Substitutions in a nanobody modelled against a Sphingomonas Hpt domain-containing protein

The target was an Hpt domain-containing protein from an unclassified Sphingomonas.

Target sequence: MEDDFTRMLADRFRTRAASDYSGLLDALQANDLERVFALSHALSGTAGTLGFPEISKHAENLERAVDAGQTDVWQVAYPLVEALRALSCGTDGS

Starting nanobody, numbered sequentially along the chain: EVQLVESGGGLVQPGGSLRLSCAASGYTLSTSPNGWYRQAPGKGREFVAAILPDGDTIYADSVKGRFTISRDNSKNTVYLQMNSLRAEDTAVYYCAAPNKKNPGSSYWGQGTQVTVSS

Computed backbone of the complex, before any changes:
Amino acid sequence: MEDDFTRMLADRFRTRAASDYSGLLDALQANDLERVFALSHALSGTAGTLGFPEISKHAENLERAVDAGQTDVWQVAYPLVEALRALSCGTDGS
Amino acid sequence: EVQLVESGGGLVQPGGSLRLSCAASGYTLSTSPNGWYRQAPGKGREFVAAILPDGDTIYADSVKGRFTISRDNSKNTVYLQMNSLRAEDTAVYYCAAPNKKNPGSSYWGQGTQVTVSS
């Protein structure tokens, strides 16, 4: 059973998902790799401890791709984009 | 061994201020969300404030504008600055941080008493 603090943090993470999704999409469309790195780094550092291991893994992959100097990162970014979209749409009523 | 140790509580008059500290050992606060809860006599534990690794903050409506959470990474310590204190702020204040080895659970400190009384 998830304790109250972890549940509150996870709920905040879910509430932010739409904003994070939009921010990541905007950064990708602008080819703003600094912002892509910042968003993926923050998600990678937080998501796993709050019970979102797939998001953490996808964010880590994207962070590493940008850090490695890849400039066309959409293929690596797509799993993270989709995971954030699904979270922002699929958890409102549950 | 992870320990969270609260300090800075005390007796203060309404309208006064206190600054609580939560010092961590065996746990790096800068890479994890952490925050404060409080429990008044005969009541359940109530969320007060939290700070995320990216610096984003969360406050209960009852404390917004009066309390400020902050973190000093060099001291591995989280602070709660409490201003404009009211009688209803009287409680034991607890520091909390998620348990990375057992997701869904948290470490909790032993608490520090805050009493607001005229």

All structures and binding outcomes described here came from computational prediction, and none was measured experimentally.

1. The first step was p.Pro53Val in the nanobody's CDR2, where proline only grazed the target's Thr46. The substitution was predicted to be helpful and was retained. Valine rested against the target's Ala42, while the binder's Tyr37 and Pro98 gained contacts with Asp4 and Leu9, respectively. A small nonpolar side chain probably suited the methyl group of Ala42.

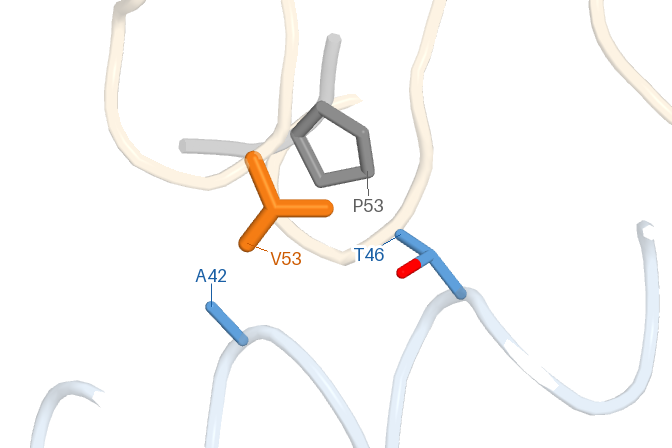
The p.Pro53Val substitution near the target's Ala42 and Thr46, with the old side chain gray, the new one orange and target residues blue. The close-ups each come from a single predicted structure, whose polar contacts are dashed; some don't hold up in repeat predictions, and the text doesn't count them.

2. In p.Asp56Tyr + p.Pro98Trp + p.Lys100Leu, the CDR2 aspartate had formed salt bridges with the target's Arg12 and Arg16. In CDR3, Pro98 had lain against the target's Phe5 and Leu9, and Lys100 against Thr49. The combination was predicted to be very harmful, yielding no reliable binding pose. Lost charge pairing or crowding by tryptophan could each have been responsible.

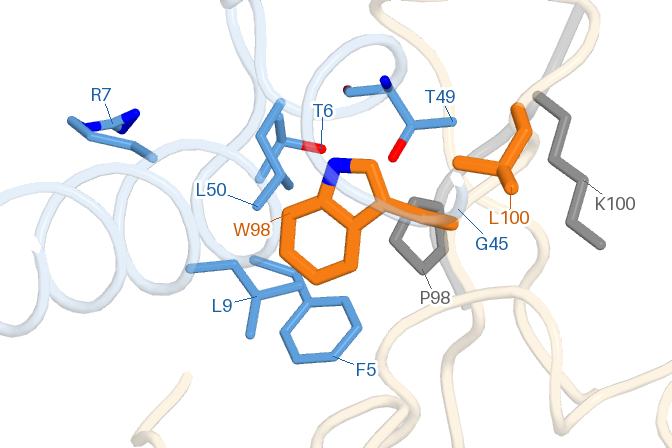
The p.Pro98Trp and p.Lys100Leu substitutions, overlaid on the earlier pose near the target's Phe5, Leu9 and Thr49.

3. Next came p.Ala50Phe + p.Ser105Lys. Ala50 of CDR2 had lightly touched the target's Phe5, Met8 and Leu9, and Ser105 of CDR3 had brushed Asp3 and Thr6. The pair was predicted to be harmful. Phenylalanine contacted the target's Met8, Leu9 and Arg12, and lysine hydrogen-bonded to the Met1 backbone, but the binder's Asp56 lost its salt bridge to Arg12. The ring may have disturbed that arginine, at a cost the added contacts did not repay.

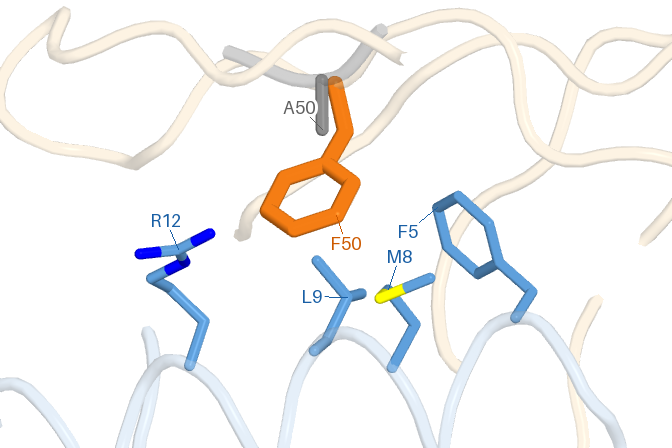
The p.Ala50Phe substitution beside the target's Phe5, Met8, Leu9 and Arg12.

4. The set p.Ala97Leu + p.Pro98Ser + p.Pro103Lys altered CDR3. Ala97 had been marginally in contact with the target's Phe5, Pro98 with Phe5 and Leu9 more fully, and Pro103 had rested on Thr49. Predicted to be severely harmful, the changes left no dependable pose. Removing two prolines may have loosened the loop, and serine brought a polar group to a nonpolar patch.

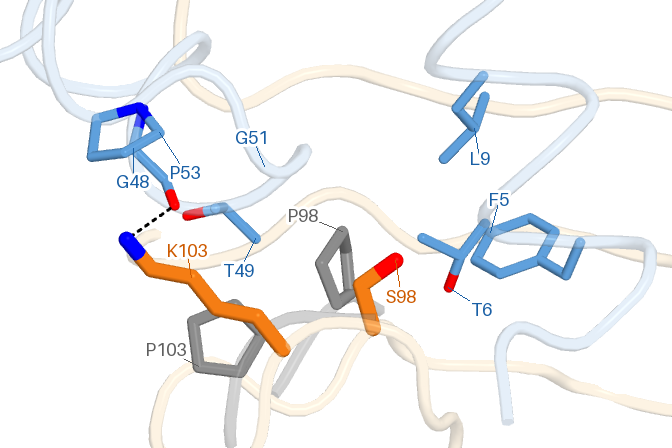
The p.Pro98Ser and p.Pro103Lys substitutions near the target's Phe5, Leu9 and Thr49.

5. CDR1 received p.Ser32Thr + p.Pro33Ala + p.Asn34Phe. Ser32 had no consistent partner, Pro33 lay against the target's Leu9 and Thr46, and Asn34 skimmed Phe5. This step was predicted to be harmful. Alanine kept Leu9 but lost Thr46, neither threonine nor phenylalanine added a contact, and the binder's Tyr37 lost a hydrogen bond to Asp4. Reduced packing at position 33 was one plausible cause.

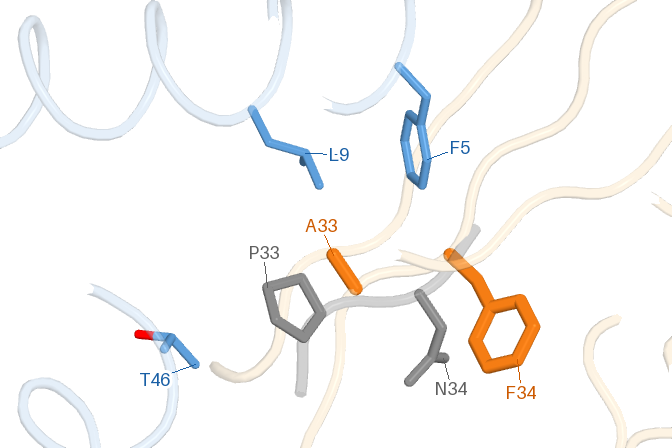
The p.Pro33Ala and p.Asn34Phe substitutions with the target's Phe5, Leu9 and Thr46.

6. With p.Leu52Ala + p.Lys100Arg, the residues replaced were a CDR2 leucine leaning on the target's Arg16 and the lysine on Thr49. The result was predicted to be strongly harmful, and the complex could not be modelled with confidence. Shortening the leucine probably removed useful packing, although the arginine may also have contributed.

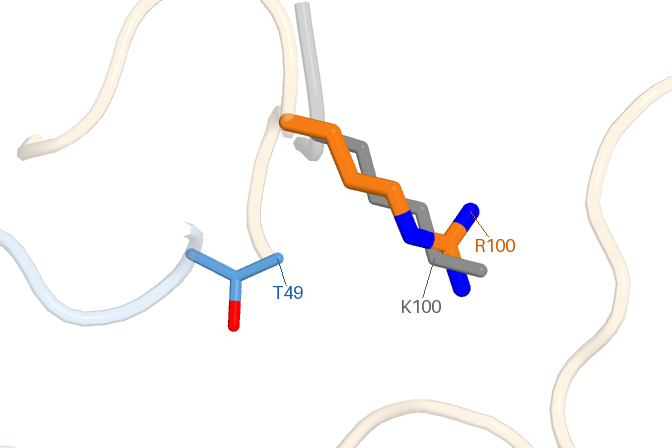
The p.Lys100Arg substitution next to the target's Thr49.

7. The combination p.Leu52Tyr + p.Val53Pro + p.Gly104Arg involved the same leucine, the valine on the target's Ala42, and a CDR3 glycine whose backbone hydrogen-bonded to that of Asp3. It was predicted to be helpful and became the best design so far. Tyrosine lay against the target's Leu9, Arg12 and Thr46 and hydrogen-bonded to the Leu9 backbone. The restored proline kept Ala42, and arginine kept the backbone bond. The binder's Ser32 and Pro33 gained Thr49, while Tyr37 lost Asp4 and Trp108 lost Phe5. Tyrosine, offering both a broad ring and a hydroxyl, was the likeliest contributor, but was not introduced alone.

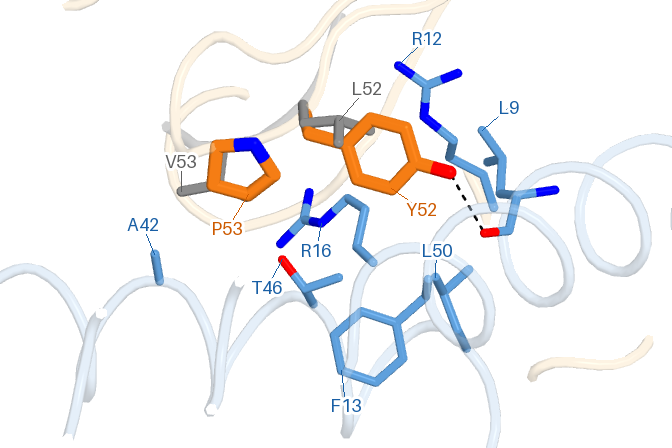
The p.Leu52Tyr and p.Val53Pro substitutions among the target's Leu9, Arg12, Arg16, Ala42 and Thr46.

8. Before p.Pro98His + p.Arg104Lys, the proline touched the target's Phe5, Leu9 and Thr49, and the arginine was bonded through its backbone to Asp3. The two together were predicted to be very harmful, with no credible pose remaining. Since lysine preserved the charge and could in principle make the same backbone bond, the larger, polar histidine was the more likely cause.

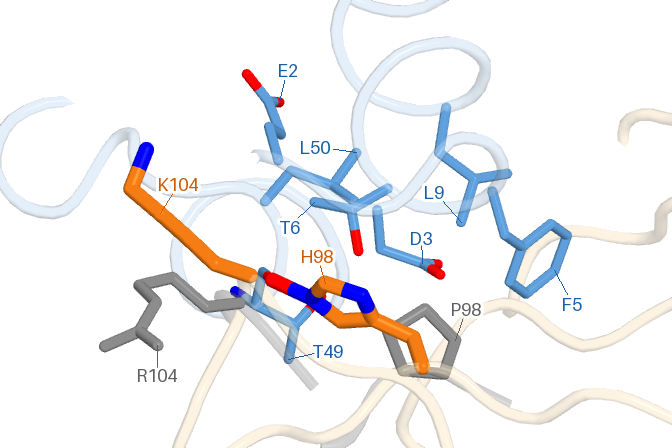
The p.Pro98His and p.Arg104Lys substitutions near the target's Asp3, Phe5, Leu9 and Thr49.

9. The single substitution p.Ser32Tyr replaced a serine that touched and hydrogen-bonded to the target's Thr49. It was predicted to be markedly harmful. The ring settled on the target's Gly45 and Thr49, but the hydrogen bond disappeared, and the binder's Pro33 and Pro53 lost Thr49 and Ala42, respectively. In this sequence background, accommodating the ring apparently displaced its neighbours.

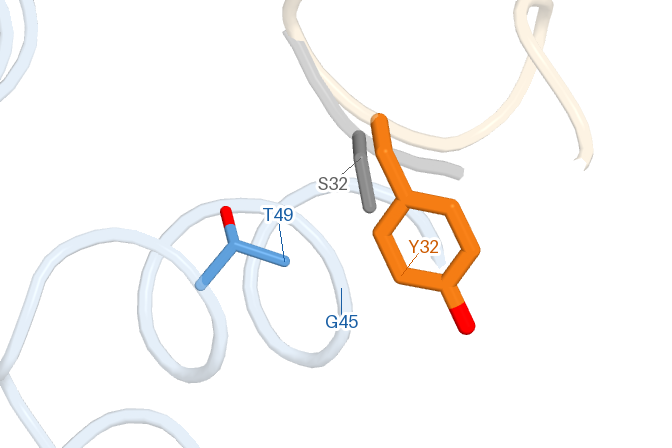
The p.Ser32Tyr substitution beside the target's Gly45 and Thr49.

10. In p.Pro98Asn, only the proline against the target's Phe5, Leu9 and Thr49 was changed. This was predicted to be severely harmful, and no trustworthy pose emerged. The isolated change suggested that this largely nonpolar site tolerated a polar amide poorly, or that the loop had relied on proline's rigidity.

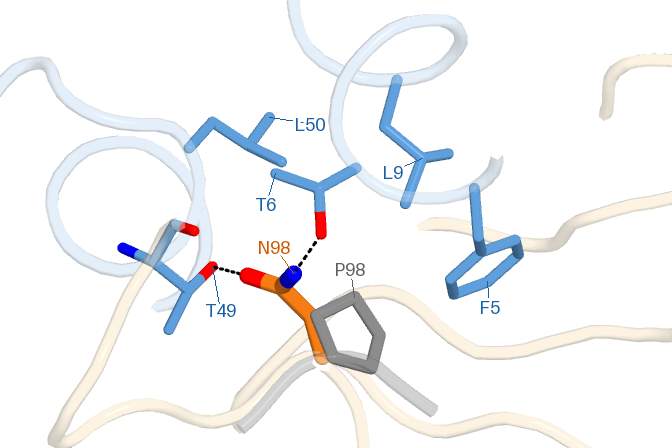
The p.Pro98Asn substitution near the target's Phe5, Leu9 and Thr49.

11. The step p.Ala50Tyr + p.Pro53Leu + p.Pro98Ser replaced an alanine at the edge of the target's Phe5 and Leu9, the proline on Ala42, and the proline on Phe5, Leu9 and Thr49. It was predicted to be highly harmful, leaving the binding mode unresolved. An aromatic ring at 50 and serine at 98 had both appeared in earlier unfavourable variants, so leucine's share could not be judged.

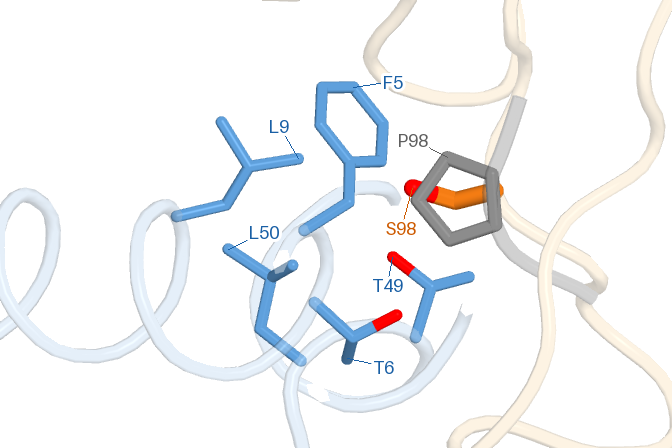
The p.Pro98Ser substitution with the target's Phe5, Leu9 and Thr49.

12. In p.Ser32Tyr + p.Ile58Leu + p.Pro98Ala, the serine had hydrogen-bonded to the target's Thr49, the CDR2 isoleucine had rested on Arg12, and the proline on Phe5, Leu9 and Thr49. The trio was predicted to be helpful and was carried forward. Tyrosine again covered Gly45 and Thr49, leucine kept Arg12, and alanine kept only Thr49. The binder's Tyr37 gained Asp4, Ala50 gained Leu9, and the Arg104 backbone bonded to Thr6, while Pro33 and Lys100 lost Thr49. Because Tyr32 alone had been harmful, its effect evidently depended on its companions, and the small alanine may have given the loops room to adjust. Proline was thus dispensable at 98 here, pointing to size and polarity as the earlier difficulties.

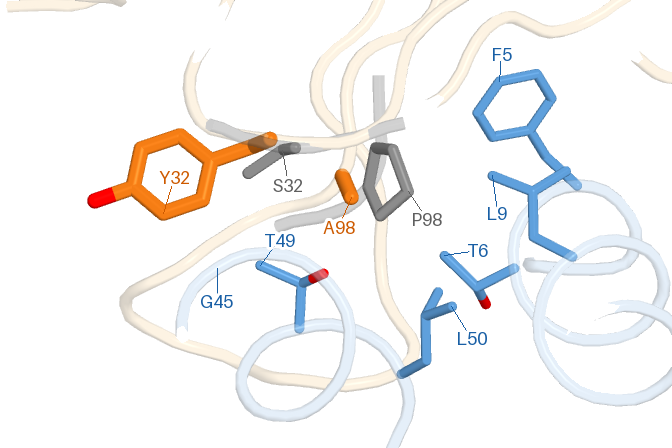
The p.Pro98Ala and p.Ser32Tyr substitutions near the target's Phe5, Leu9, Gly45 and Thr49.

13. The substitution p.Pro53Ser removed the proline lying against the target's Ala42. Its effect was predicted to be very harmful. Serine hydrogen-bonded to the target's Thr46 in place of that contact. As both valine and proline had been accommodated, compact nonpolar packing seemed to matter more here than a new hydrogen bond.

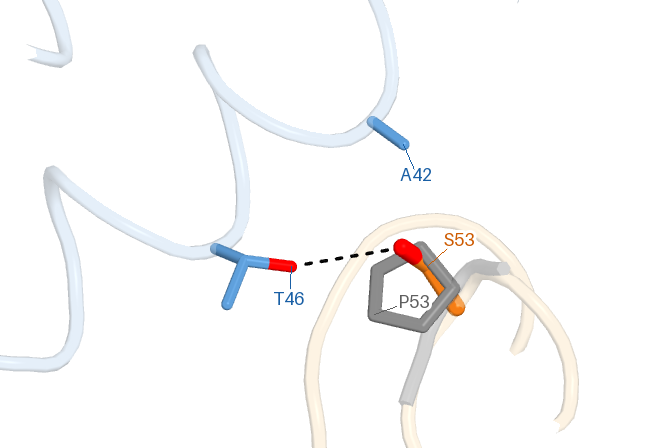
The p.Pro53Ser substitution beside the target's Ala42 and Thr46.

14. The reversion p.Tyr52Leu removed the ring that contacted the target's Leu9, Arg12 and Thr46 and was hydrogen-bonded to the Leu9 backbone. It was predicted to be severely harmful, and the pose became uncertain. Leucine had sufficed in earlier designs, so the remodelled interface had probably come to depend on tyrosine's reach and hydroxyl.

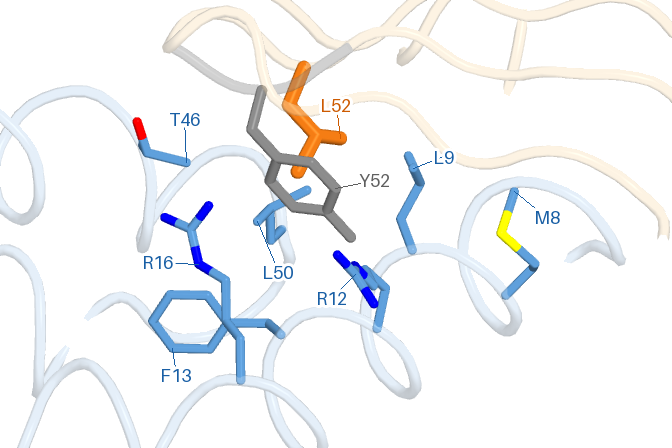
The p.Tyr52Leu substitution among the target's Leu9, Arg12, Arg16 and Thr46.

15. In p.Tyr32Met + p.Arg104Thr, the tyrosine had covered the target's Gly45 and Thr49. The arginine had lain on Gly51 and bonded through its backbone to Thr6 and Thr49, though near the like-charged Arg14. The pair was predicted to be strongly harmful, giving no reliable complex. Flexible methionine may have replaced the flat ring poorly, or branched threonine may have distorted the bonded backbone.

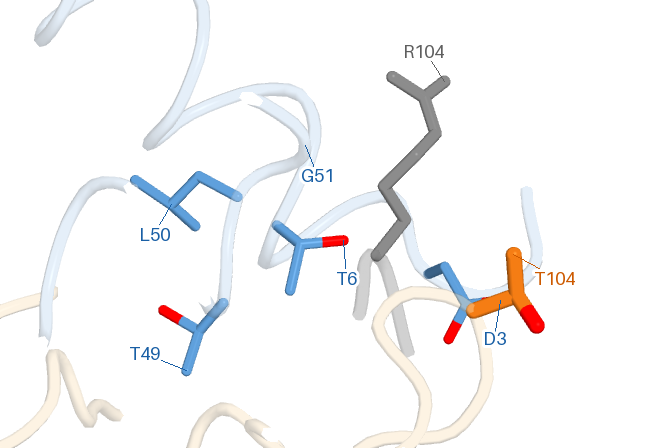
The p.Tyr32Met + p.Arg104Thr variant at position 104, overlaid on the earlier pose near the target's Thr6, Thr49 and Gly51.

16. The substitutions p.Thr31Ser + p.Asn34Ser changed two CDR1 residues in slight contact, the threonine with the target's His41, Gly45 and Thr46, and the asparagine with Phe5. They were predicted to be helpful and were kept. Ser31 formed a hydrogen bond to His41, whereas Ser34 still only skimmed Phe5. Losing a methyl group may have let the hydroxyl at 31 approach the histidine, although the two effects were not separated.

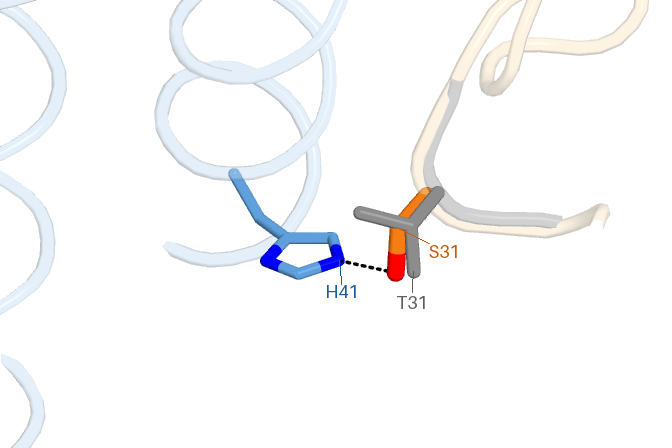
The p.Thr31Ser substitution next to the target's His41.

The design from step 16 was the best overall, with a confidently modelled interface and far better predicted binding than the start. It carried p.Thr31Ser + p.Ser32Tyr + p.Asn34Ser + p.Leu52Tyr + p.Ile58Leu + p.Pro98Ala + p.Gly104Arg.

Final sequence: EVQLVESGGGLVQPGGSLRLSCAASGYTLSSYPSGWYRQAPGKGREFVAAIYPDGDTLYADSVKGRFTISRDNSKNTVYLQMNSLRAEDTAVYYCAAANKKNPRSSYWGQGTQVTVSS

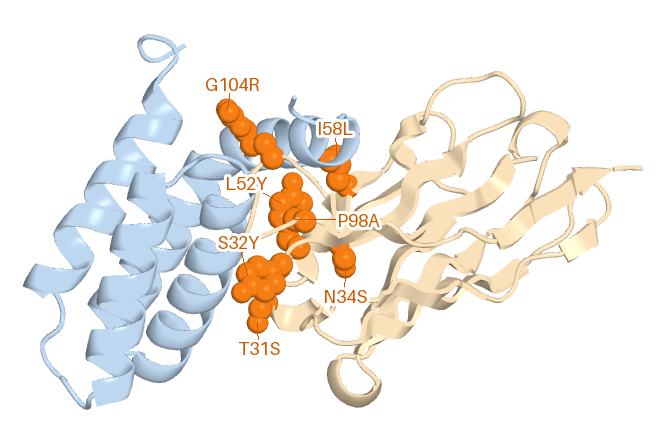
The final complex, with the target pale blue, the binder pale orange and side chains differing from the start shown as orange spheres.

The predictions favoured a binder that covered the target's nonpolar Phe5, Met8 and Leu9, using Pro33, Tyr37, Phe47, Ala50, Leu58 and Ala96. Tyrosine at binder position 52 joined packing with a bond to the Leu9 backbone, and aspartates at 54 and 56 complemented the target's Arg16 and Arg12. Along the target's His41 to Thr49, the preferred binder residues were serine at 31, a compact nonpolar residue at 53, and tyrosine at 32, the last only when accompanied by Leu58 and Ala98. In CDR3, Arg104 and Ser106 held the target's Asp3, with the Arg104 backbone also bonding to Thr6 and Thr49.

The predictions disfavoured serine at binder position 53, a return to leucine at 52 in the later interface, and anything tried at 98 other than proline or alanine. Aromatic residues at 50 and the loss of Asp56 also appeared unfavourable, though these were examined only alongside other substitutions.